# Side-chain swaps in a minibinder against an Rrf2 family regulator

The target is an Rrf2 family transcriptional regulator, or possibly one domain of it, from an unclassified Hyphomonas.

Target sequence: MRLTSFTDYGLRMLMRMAAAPDCSLSTAQLSEEFGLSRNHLAKIMQRLVEAGVVTTRRGAGGGARLVTAPQNLKLGDLVEILEDGQALVECFANGGGSCSIIRHCRLRTRLQSAGDAFLADLNQSTLADISLASTKI

Starting binder, 93 residues: SLRAARRLLRKFRRLLRRARRLYRKSGDPKTLKLLRRIRRIYRRYRRWVKRREAEGDEETEKHRVEFAQFKYKYNLARLRNKRRLRKYRLSQQ

The predicted pose of the binder on its target:
């Protein structure tokens, strides 16, 4: 089971925002810090804005910040949002096109349950728990 | 600005329609609760926009934050329903 690079970078961006939840972070700053093209960053940011996780402001002094406090953002929910509800395993990726015995595919059922358990396990942690803030302790 | 406030009102209206559609598909009590909360906030915001067309933008920003928070809850409900439907379809095969 493997998260996409989109999700990996999306989580890193969220952890960075969680480190300074009261500050708006510019898209240029995030692009530079993560070494992402502005187009790639924009796609990730669009997913987060459309999901209601992040808000952005236009203009000078604008940027991105979390809508909800990091301690109220469960990790598994964030992963599911970043994956856009896609199946976590390839067997589901195209409605079962790679599995020729679809009618009796017990493997797909087992993998669906494992994916649900994976998200449930991640939901035992919040974004605050994995924040990049180094000022605590 | 009033232009931004009207744009947000249109976004609220679209979210309400999507939430209503989701409830019709699922019948889930949690989705019904979400739908009722979105409807209540939408109606309150609509009245506020009509009454405050010349007022400053502070209340608009509060509603923008509220909209984002409800959008988050709606998207979680949508994705959970998508998973439930996938599981159901697998059990029918």
């Amino acid at each position: 089971m493997r998260l996409t690079s989109f999700t990996d970078y999306g989580l890193r961006m969220l952890m960075r925002m969680a480190a300074a939840p009261d500050c708006s972070l510019s898209t240029a700053q995030l692009s530079e810090e993560f070494g992402l093209s502005r187009n790639h960053l924009a796609k990730i940011m669009q997913r987060l804005v459309e999901a209601g996780v992040v808000t952005t402001r236009r203009g000078a002094g604008g940027g991105a910040r979390l809508v909800t406090a990091p301690q109220n953002l469960k990790l598994g929910d964030l992963v599911e949002i970043l994956e856009d509800g896609q199946a976590l395993v390839e067997c589901f990726a195209n409605g079962g096109g790679s599995c020729s015995i679809i009618r009796h595919c017990r493997l797909r059922t087992r993998l669906q349950s494992a994916g649900d358990a994976f998200l449930a396990d991640l939901n035992q942690s919040t974004l605050a728990d994995i924040s990049l803030a180094s000022t605590k302790i | 600005s009033l232009r931004a406030a009207r744009r947000l009102l249109r976004k609220f209206r679209r979210l309400l329609r999507r939430a209503r559609r989701l409830y019709r598909k699922s019948g889930d009590p949690k989705t019904l609760k979400l739908l009722r909360r979105i409807r209540r906030i939408y109606r309150r915001y609509r009245r506020w926009v009509k009454r405050r067309e010349a007022e400053g933008d502070e209340e608009t920003e509060k509603h923008r934050v509220e909209f984002a928070q409800f959008k988050y809850k709606y998207n979680l409900a949508r994705l959970r329903n998508k998973r439930r439907l996938r599981k159901y379809r697998l059990s029918q095969q």

The site combines a largely nonpolar patch (target Ala51, Gly52, Val53, Leu73 and Ile81) with an acidic stretch (target Asp77, Glu80 and Asp116). The binder lays its third helix across both. All structures here are computed, so every effect on binding is a prediction and not a measurement. Each mutant is made from, and compared with, the current lead, which is initially the starting binder.

## Leu79Asn/Arg83Lys

Binder Leu79 packs against target Glu80 and Ile81, while Arg83 forms salt bridges to target Glu80 and Asp116 and touches Leu119. The mutant is a poorer predicted binder, with no reliable placement on the target. Asparagine may be too polar for this spot, or lysine may bridge the acids less well than arginine.

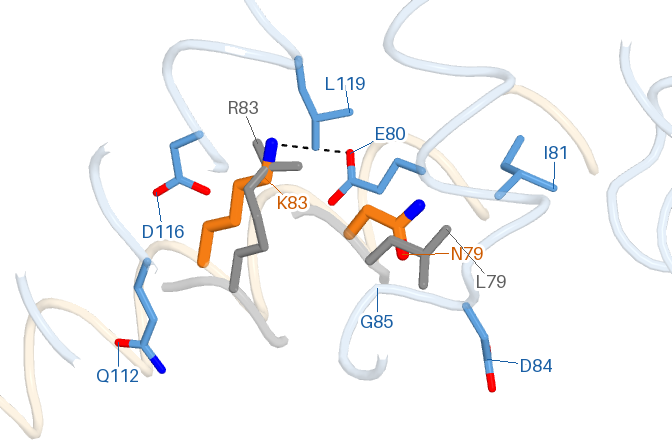
Leu79Asn/Arg83Lys near target Glu80, Ile81 and Asp116, with old side chains in gray, new ones in orange and target residues in blue. The close-ups each come from a single predicted structure, whose polar contacts are dashed; the text counts only contacts that most of the models share.

## Lys71Met

Binder Lys71 hydrogen-bonds to the backbone of target Val49 and rests on Glu50, Ala51 and Gly52. The swap gives a predicted gain, and the mutant becomes the current lead. Methionine loses the hydrogen bond and only grazes those three residues, so contacts do not explain the gain. An uncharged side chain may be easier to accommodate here.

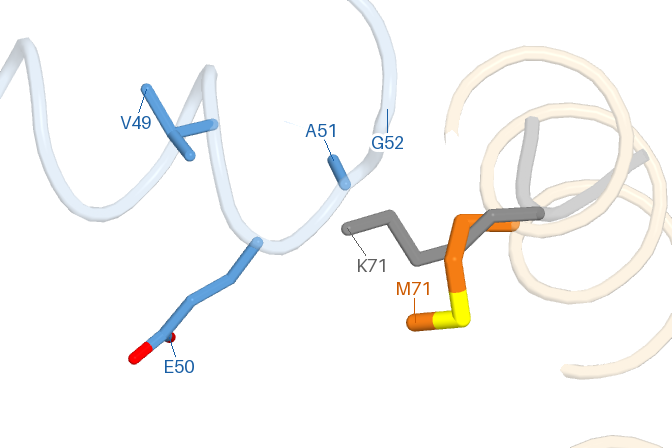
Lys71Met beside target Val49, Glu50, Ala51 and Gly52.

## Arg64Glu/Lys82Leu/Arg86Lys/Leu90Ile

Binder Arg64 brushes target Thr55, and Lys82 brushes target Asp84 and Gly85. Arg86 hydrogen-bonds to target Gln112 and the Gly85 backbone, while Leu90 packs on target Arg108 and Gln112. The predicted loss is large. No dependable pose emerges; disturbing the firmer contacts at 86 and 90 is one possible cause.

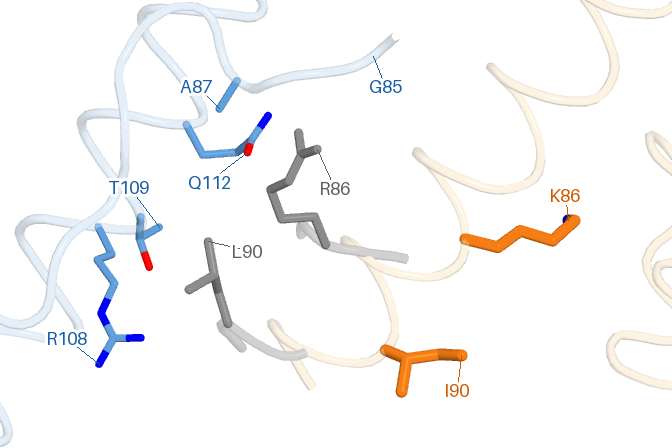
Arg86Lys/Leu90Ile, overlaid on the earlier pose, near target Gly85, Arg108 and Gln112.

## Met71Phe/Tyr72Ile/Arg83His/Lys87Glu

Binder Met71 lightly touches target Glu50 to Gly52. Tyr72 makes a backbone hydrogen bond with target Ala51 and covers Gly52, Val53, Leu73 and Ile81. Arg83 pairs with target Glu80 and Asp116, and Lys87 with Asp116 too. This mutant scores far below the current lead and cannot be placed with confidence. Losing both the tyrosine ring and the positive charges facing Asp116 could account for that.

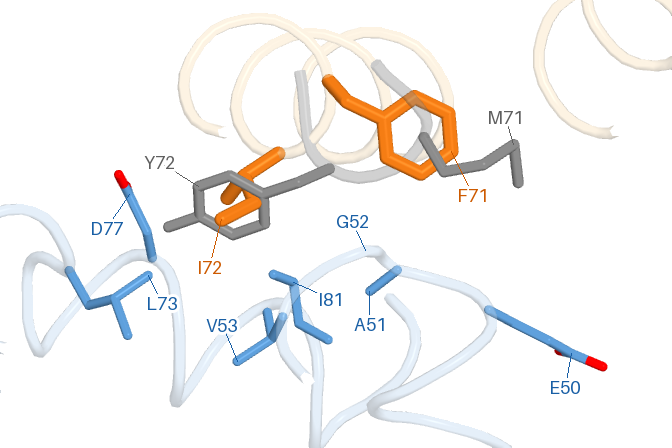
Met71Phe/Tyr72Ile near target Ala51, Gly52, Val53, Leu73 and Ile81.

## Tyr72Lys/Leu79Ile/Arg80Ser/Arg83Met

Binder Tyr72 and Leu79 both pack on target Ile81, while Arg80 pairs with target Asp77 and Arg83 with target Glu80 and Asp116. The modelled interface deteriorates sharply, leaving the pose uncertain. A charge aimed at the nonpolar patch and the removal of both arginines are plausible causes, though no swap can be judged alone.

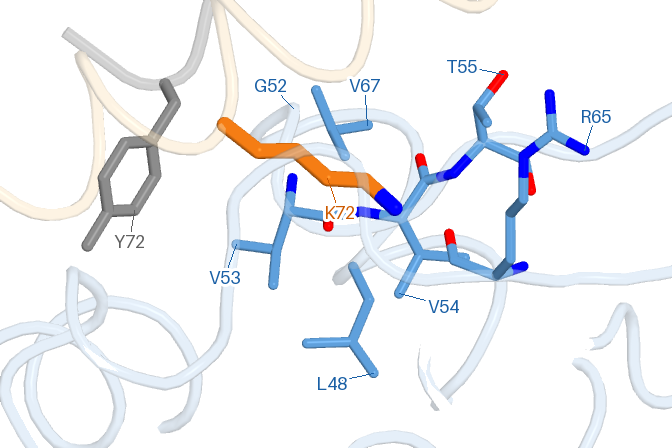
Tyr72Lys, overlaid on the earlier pose, near target Gly52, Val53 and Val67.

## Tyr45Val/Leu79Ile/Lys82Glu/Arg89Glu

Binder Tyr45 and Arg89 make no lasting target contact. Leu79 packs on target Glu80 and Ile81, and Lys82 skims target Asp84 and Gly85. The result is a large predicted gain, and all four swaps enter the current lead.

Ile79 keeps leucine's partners and adds target Asp84, while the other new residues have no steady contacts. Elsewhere, binder Ala4 and Arg7 engage target Glu50 and Ala68 reaches target Gly52, as some packing on target Gln112 and Leu119 disappears. Isoleucine may fit better, or reducing the binder's abundant positive charge may help its fold. Leu79Ile also appears in the preceding mutant, so it guarantees nothing by itself.

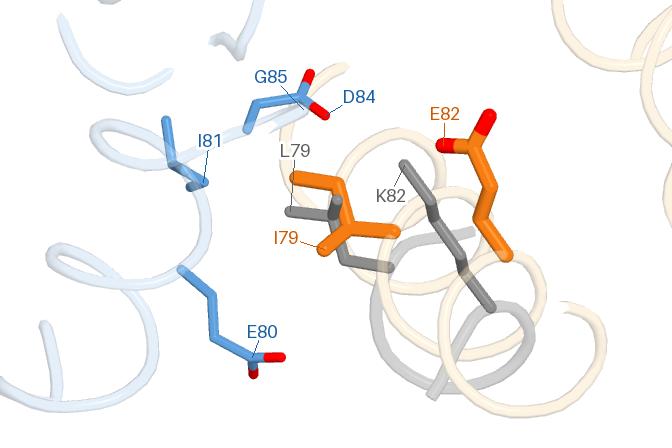
Leu79Ile/Lys82Glu beside target Glu80, Ile81, Asp84 and Gly85.

## Leu76Phe/Ile79Ser

Binder Leu76 lies against target Asp77 and Ile81, and Ile79 against target Glu80, Ile81 and Asp84. The pair is predicted to be strongly deleterious, and no convincing complex forms. Phenylalanine may crowd the surface around Ile81, while small, polar serine may leave it uncovered.

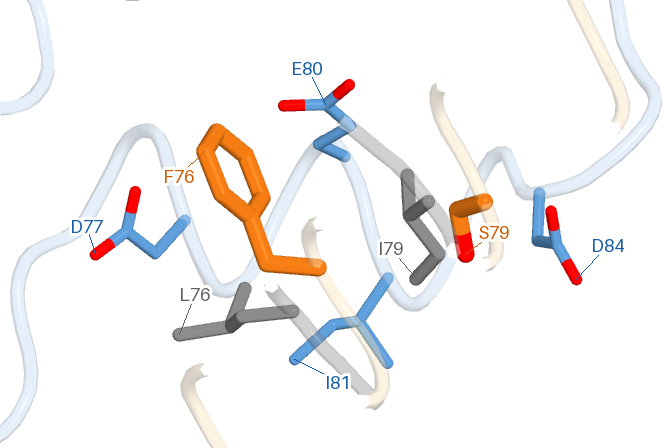
Leu76Phe/Ile79Ser near target Asp77, Glu80, Ile81 and Asp84.

## Glu61Thr

Binder Glu61 forms a salt bridge with target Arg57. This single swap brings a large predicted loss and an unreliable pose. Threonine is shorter and uncharged, which suggests that the bridge anchors this end of the helix. Its weaker preference for helices could also contribute.

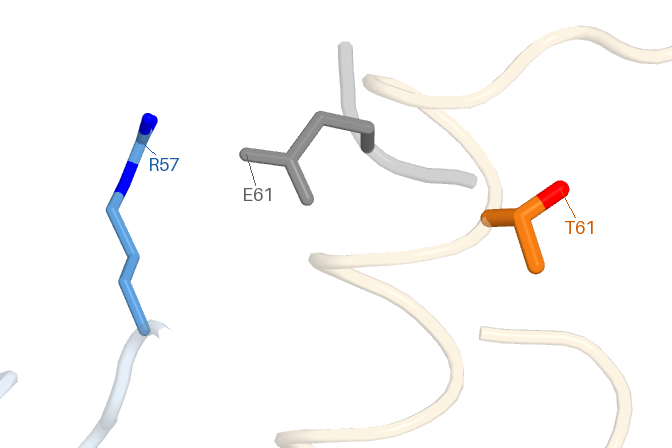
Glu61Thr, overlaid on the earlier pose, with target Arg57.

## Ile79Arg/Lys87Glu

Binder Ile79 packs on target Glu80, Ile81 and Asp84. Lys87 touches target Gln112 and pairs with Asp116. The mutant is a much poorer predicted binder. Arg79 still touches Ile81 and gains a salt bridge to Asp84, but binder Arg78 loses its own bridge to that acid. Glu87 puts a negative charge near Asp116, so repulsion probably adds to the cost.

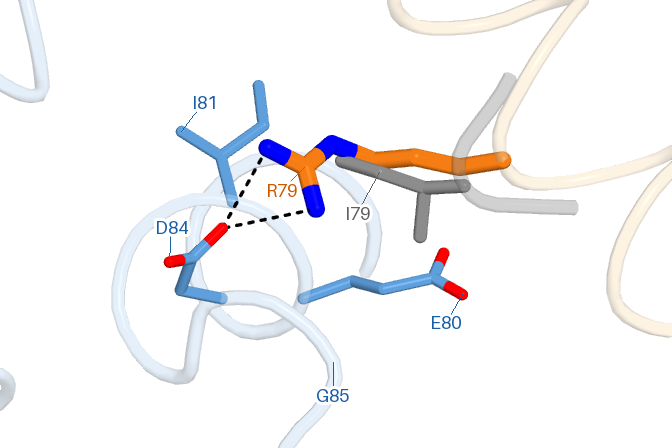
Ile79Arg beside target Glu80, Ile81, Asp84 and Gly85.

## Ala4Val/Glu61Ser/Val65Ile/Leu90Lys

Binder Ala4 touches target Glu50, Glu61 pairs with target Arg57, and Val65 grazes target Val67. Leu90 packs on target Phe92, Gly95 and Arg108. The mutant scores far below the current lead, with no trustworthy pose. Given Glu61Thr, losing the acid at 61 may be enough, although lysine near Arg108 could also be unfavorable.

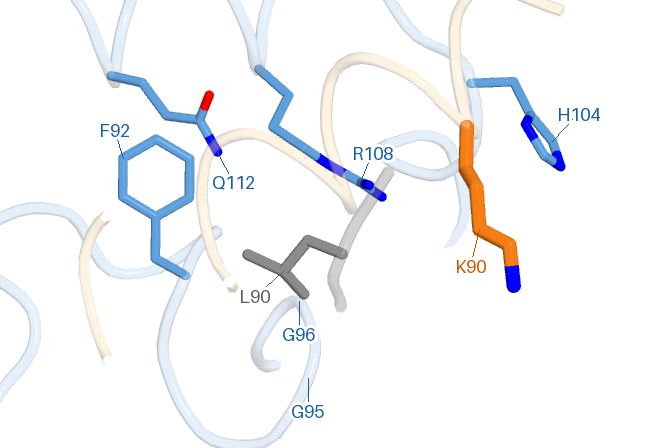
Leu90Lys, overlaid on the earlier pose, near target Phe92, Gly95 and Arg108.

## Glu53Gly/Lys87Ala

Binder Glu53 sits in a loop without steady target contact, while Lys87 touches target Gln112 and pairs with Asp116. The modelled interface improves, making this the current lead.

Gly53 makes no steady contact either, and Ala87 only brushes target Arg108 and Gln112. Binder Tyr72 now reaches target Leu78, and binder Arg80 packs on target Glu80. Meanwhile Ala4 and Arg7 release target Glu50, and Ile79 leaves target Glu80. Either swap might let the helix settle differently. The salt bridge at 87 appears dispensable, so the trouble with glutamate there is more plausibly repulsion.

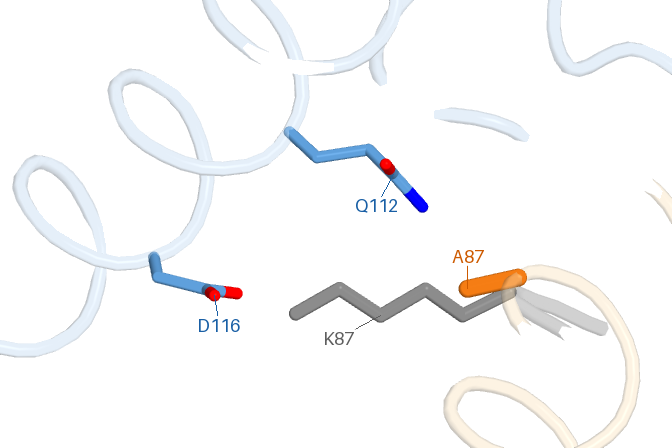
Lys87Ala near target Gln112 and Asp116.

## Tyr72Phe/Leu76Val

Binder Tyr72 spans target Gly52, Val53, Leu73, Leu78 and Ile81, and Leu76 meets target Asp77 and Ile81. Together the swaps produce a large predicted loss. Phe72 keeps most of those contacts, trading Gly52 for Asp77, and Val76 keeps both partners. Binder Asn75 loses its hydrogen bond to the target Glu50 backbone, while Arg83 gains one to the target Gln86 backbone. These modest shifts do not readily explain the size of the loss; the tyrosine hydroxyl or leucine's reach may matter.

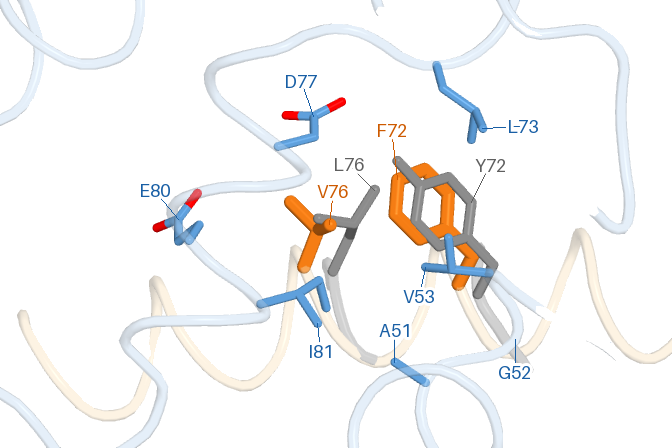
Tyr72Phe/Leu76Val near target Gly52, Val53, Leu73, Asp77 and Ile81.

## Tyr72His/Leu76Tyr/Arg86Trp/Gln93Leu

Binder Tyr72 and Leu76 sit together over target Ile81. Arg86 now just grazes target Phe92, and Gln93 grazes target Arg103. The combination is predicted to be highly deleterious and yields no clear pose. A smaller, more polar ring at 72 and a bulky one at 76 probably upset the central packing.

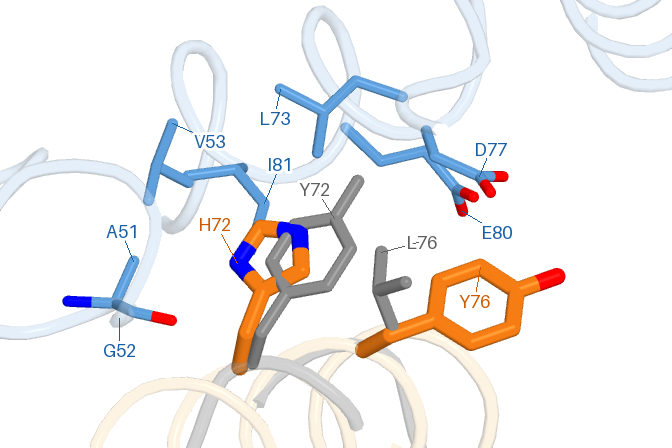
Tyr72His/Leu76Tyr, overlaid on the earlier pose, near target Val53, Leu73, Asp77 and Ile81.

## Leu76Arg

Binder Leu76 packs on target Asp77 and Ile81. With this swap alone, the mutant scores below the current lead. Arg76 forms a salt bridge to Asp77 but leaves Ile81. Binder Tyr72 also loses target Leu78, and binder Arg80 loses target Glu80, although Ile79 regains that contact. The new charge pair apparently cannot repay the lost packing and the disturbance to its neighbors.

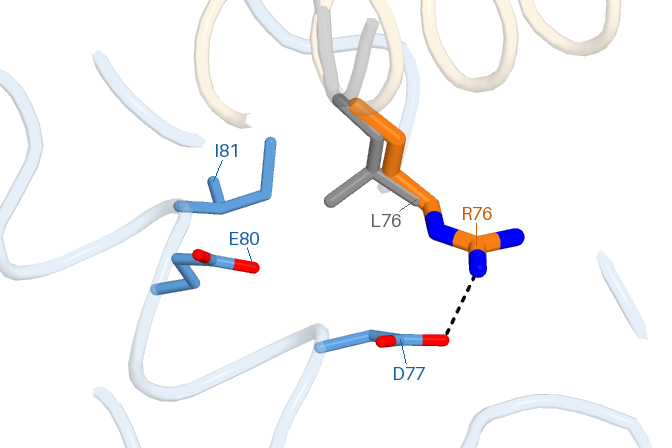
Leu76Arg beside target Asp77, Glu80 and Ile81.

## Ala54Gly

Binder Ala54 is a loop residue with no steady target contact. The swap is predicted to be neutral, and the current lead is retained. Glycine also stays clear of the target, and the loop presumably tolerates its flexibility.

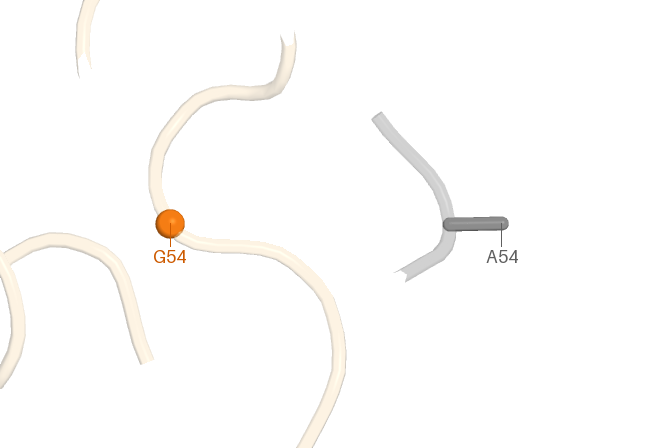
Ala54Gly, with the old binder overlaid on the new pose and no target residue close enough to draw.

## Arg64Glu/Ala68Val/Arg80Ile/Arg86His

Binder Arg64 and Arg86 lightly touch target Thr55 and Phe92, respectively. Ala68 packs on target Val67, and Arg80 pairs with target Asp77 and Glu80. A large predicted loss follows, with no settled pose. Removing the salt bridges at 80 is a likely contributor, though valine could also crowd position 68.

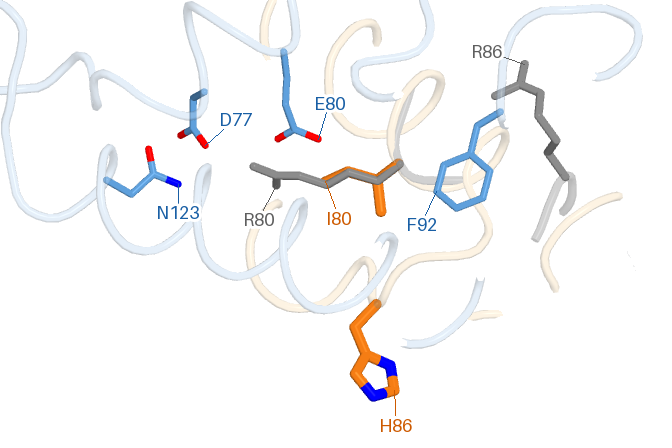
Arg80Ile/Arg86His, overlaid on the earlier pose, near target Asp77, Glu80 and Phe92.

## Lys30Glu/Arg84Ala

Neither binder Lys30, in the second helix, nor Arg84, in the third, has a steady target contact. The mutant scores level with the current lead and is not carried forward. The new residues are equally uninvolved, and the result suggests that reducing positive charge is not automatically helpful.

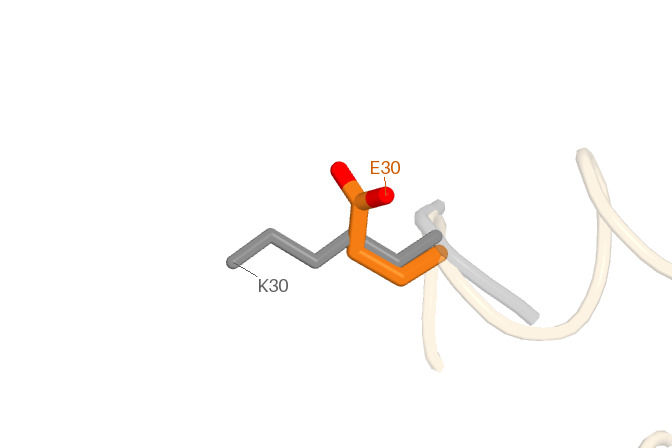
Lys30Glu, with no target residue close enough to draw.

## The best design and what this target wants

The best design comes from the Glu53Gly/Lys87Ala mutant and carries Tyr45Val/Glu53Gly/Lys71Met/Leu79Ile/Lys82Glu/Lys87Ala/Arg89Glu. It is a far better predicted binder than the start, with a confidently modelled interface.

Final sequence: SLRAARRLLRKFRRLLRRARRLYRKSGDPKTLKLLRRIRRIYRRVRRWVKRRGAEGDEETEKHRVEFAQFMYKYNLARIRNERRLRAYELSQQ

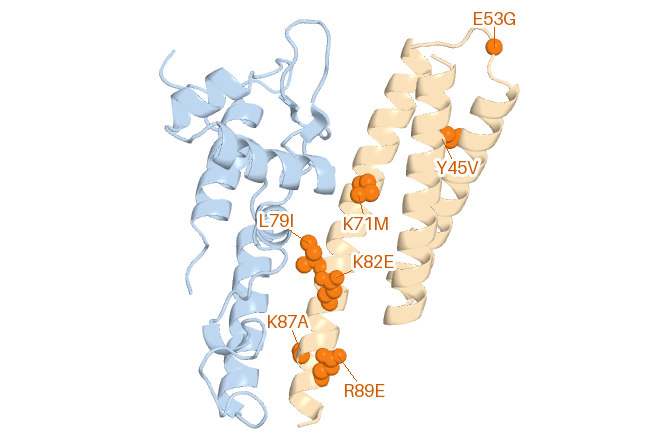
The final complex, with the target in pale blue, the binder in pale orange and side chains that differ from the start as orange spheres.

The predictions favor a third helix with close packing at its center: tyrosine at binder position 72 over the nonpolar patch, with leucine at 76 and isoleucine at 79 against target Ile81. Methionine is preferred to lysine at 71. Binder Ala68 on target Val67, Asn75 on the target Glu50 backbone, and Leu90 on target Phe92 extend the interface.

Around that center, the models favor complementary charges. Binder Glu61 pairs with target Arg57, Arg78 with target Asp84, Arg80 with target Asp77 and Glu80, and Arg83 with target Glu80 and Asp116. Alanine suffices at 87. Binder Glu82 lies near target Asp84, a possible repulsion that the design tolerates.

The predictions argue against removing the acid at 61 or trading Leu76 for a salt bridge, and single swaps support both points. On the weaker evidence of combined swaps, they also disfavor replacing Tyr72, resizing Leu76, placing polar residues at 79, removing the arginines at 80 or 83, and setting an acid at 87 opposite target Asp116.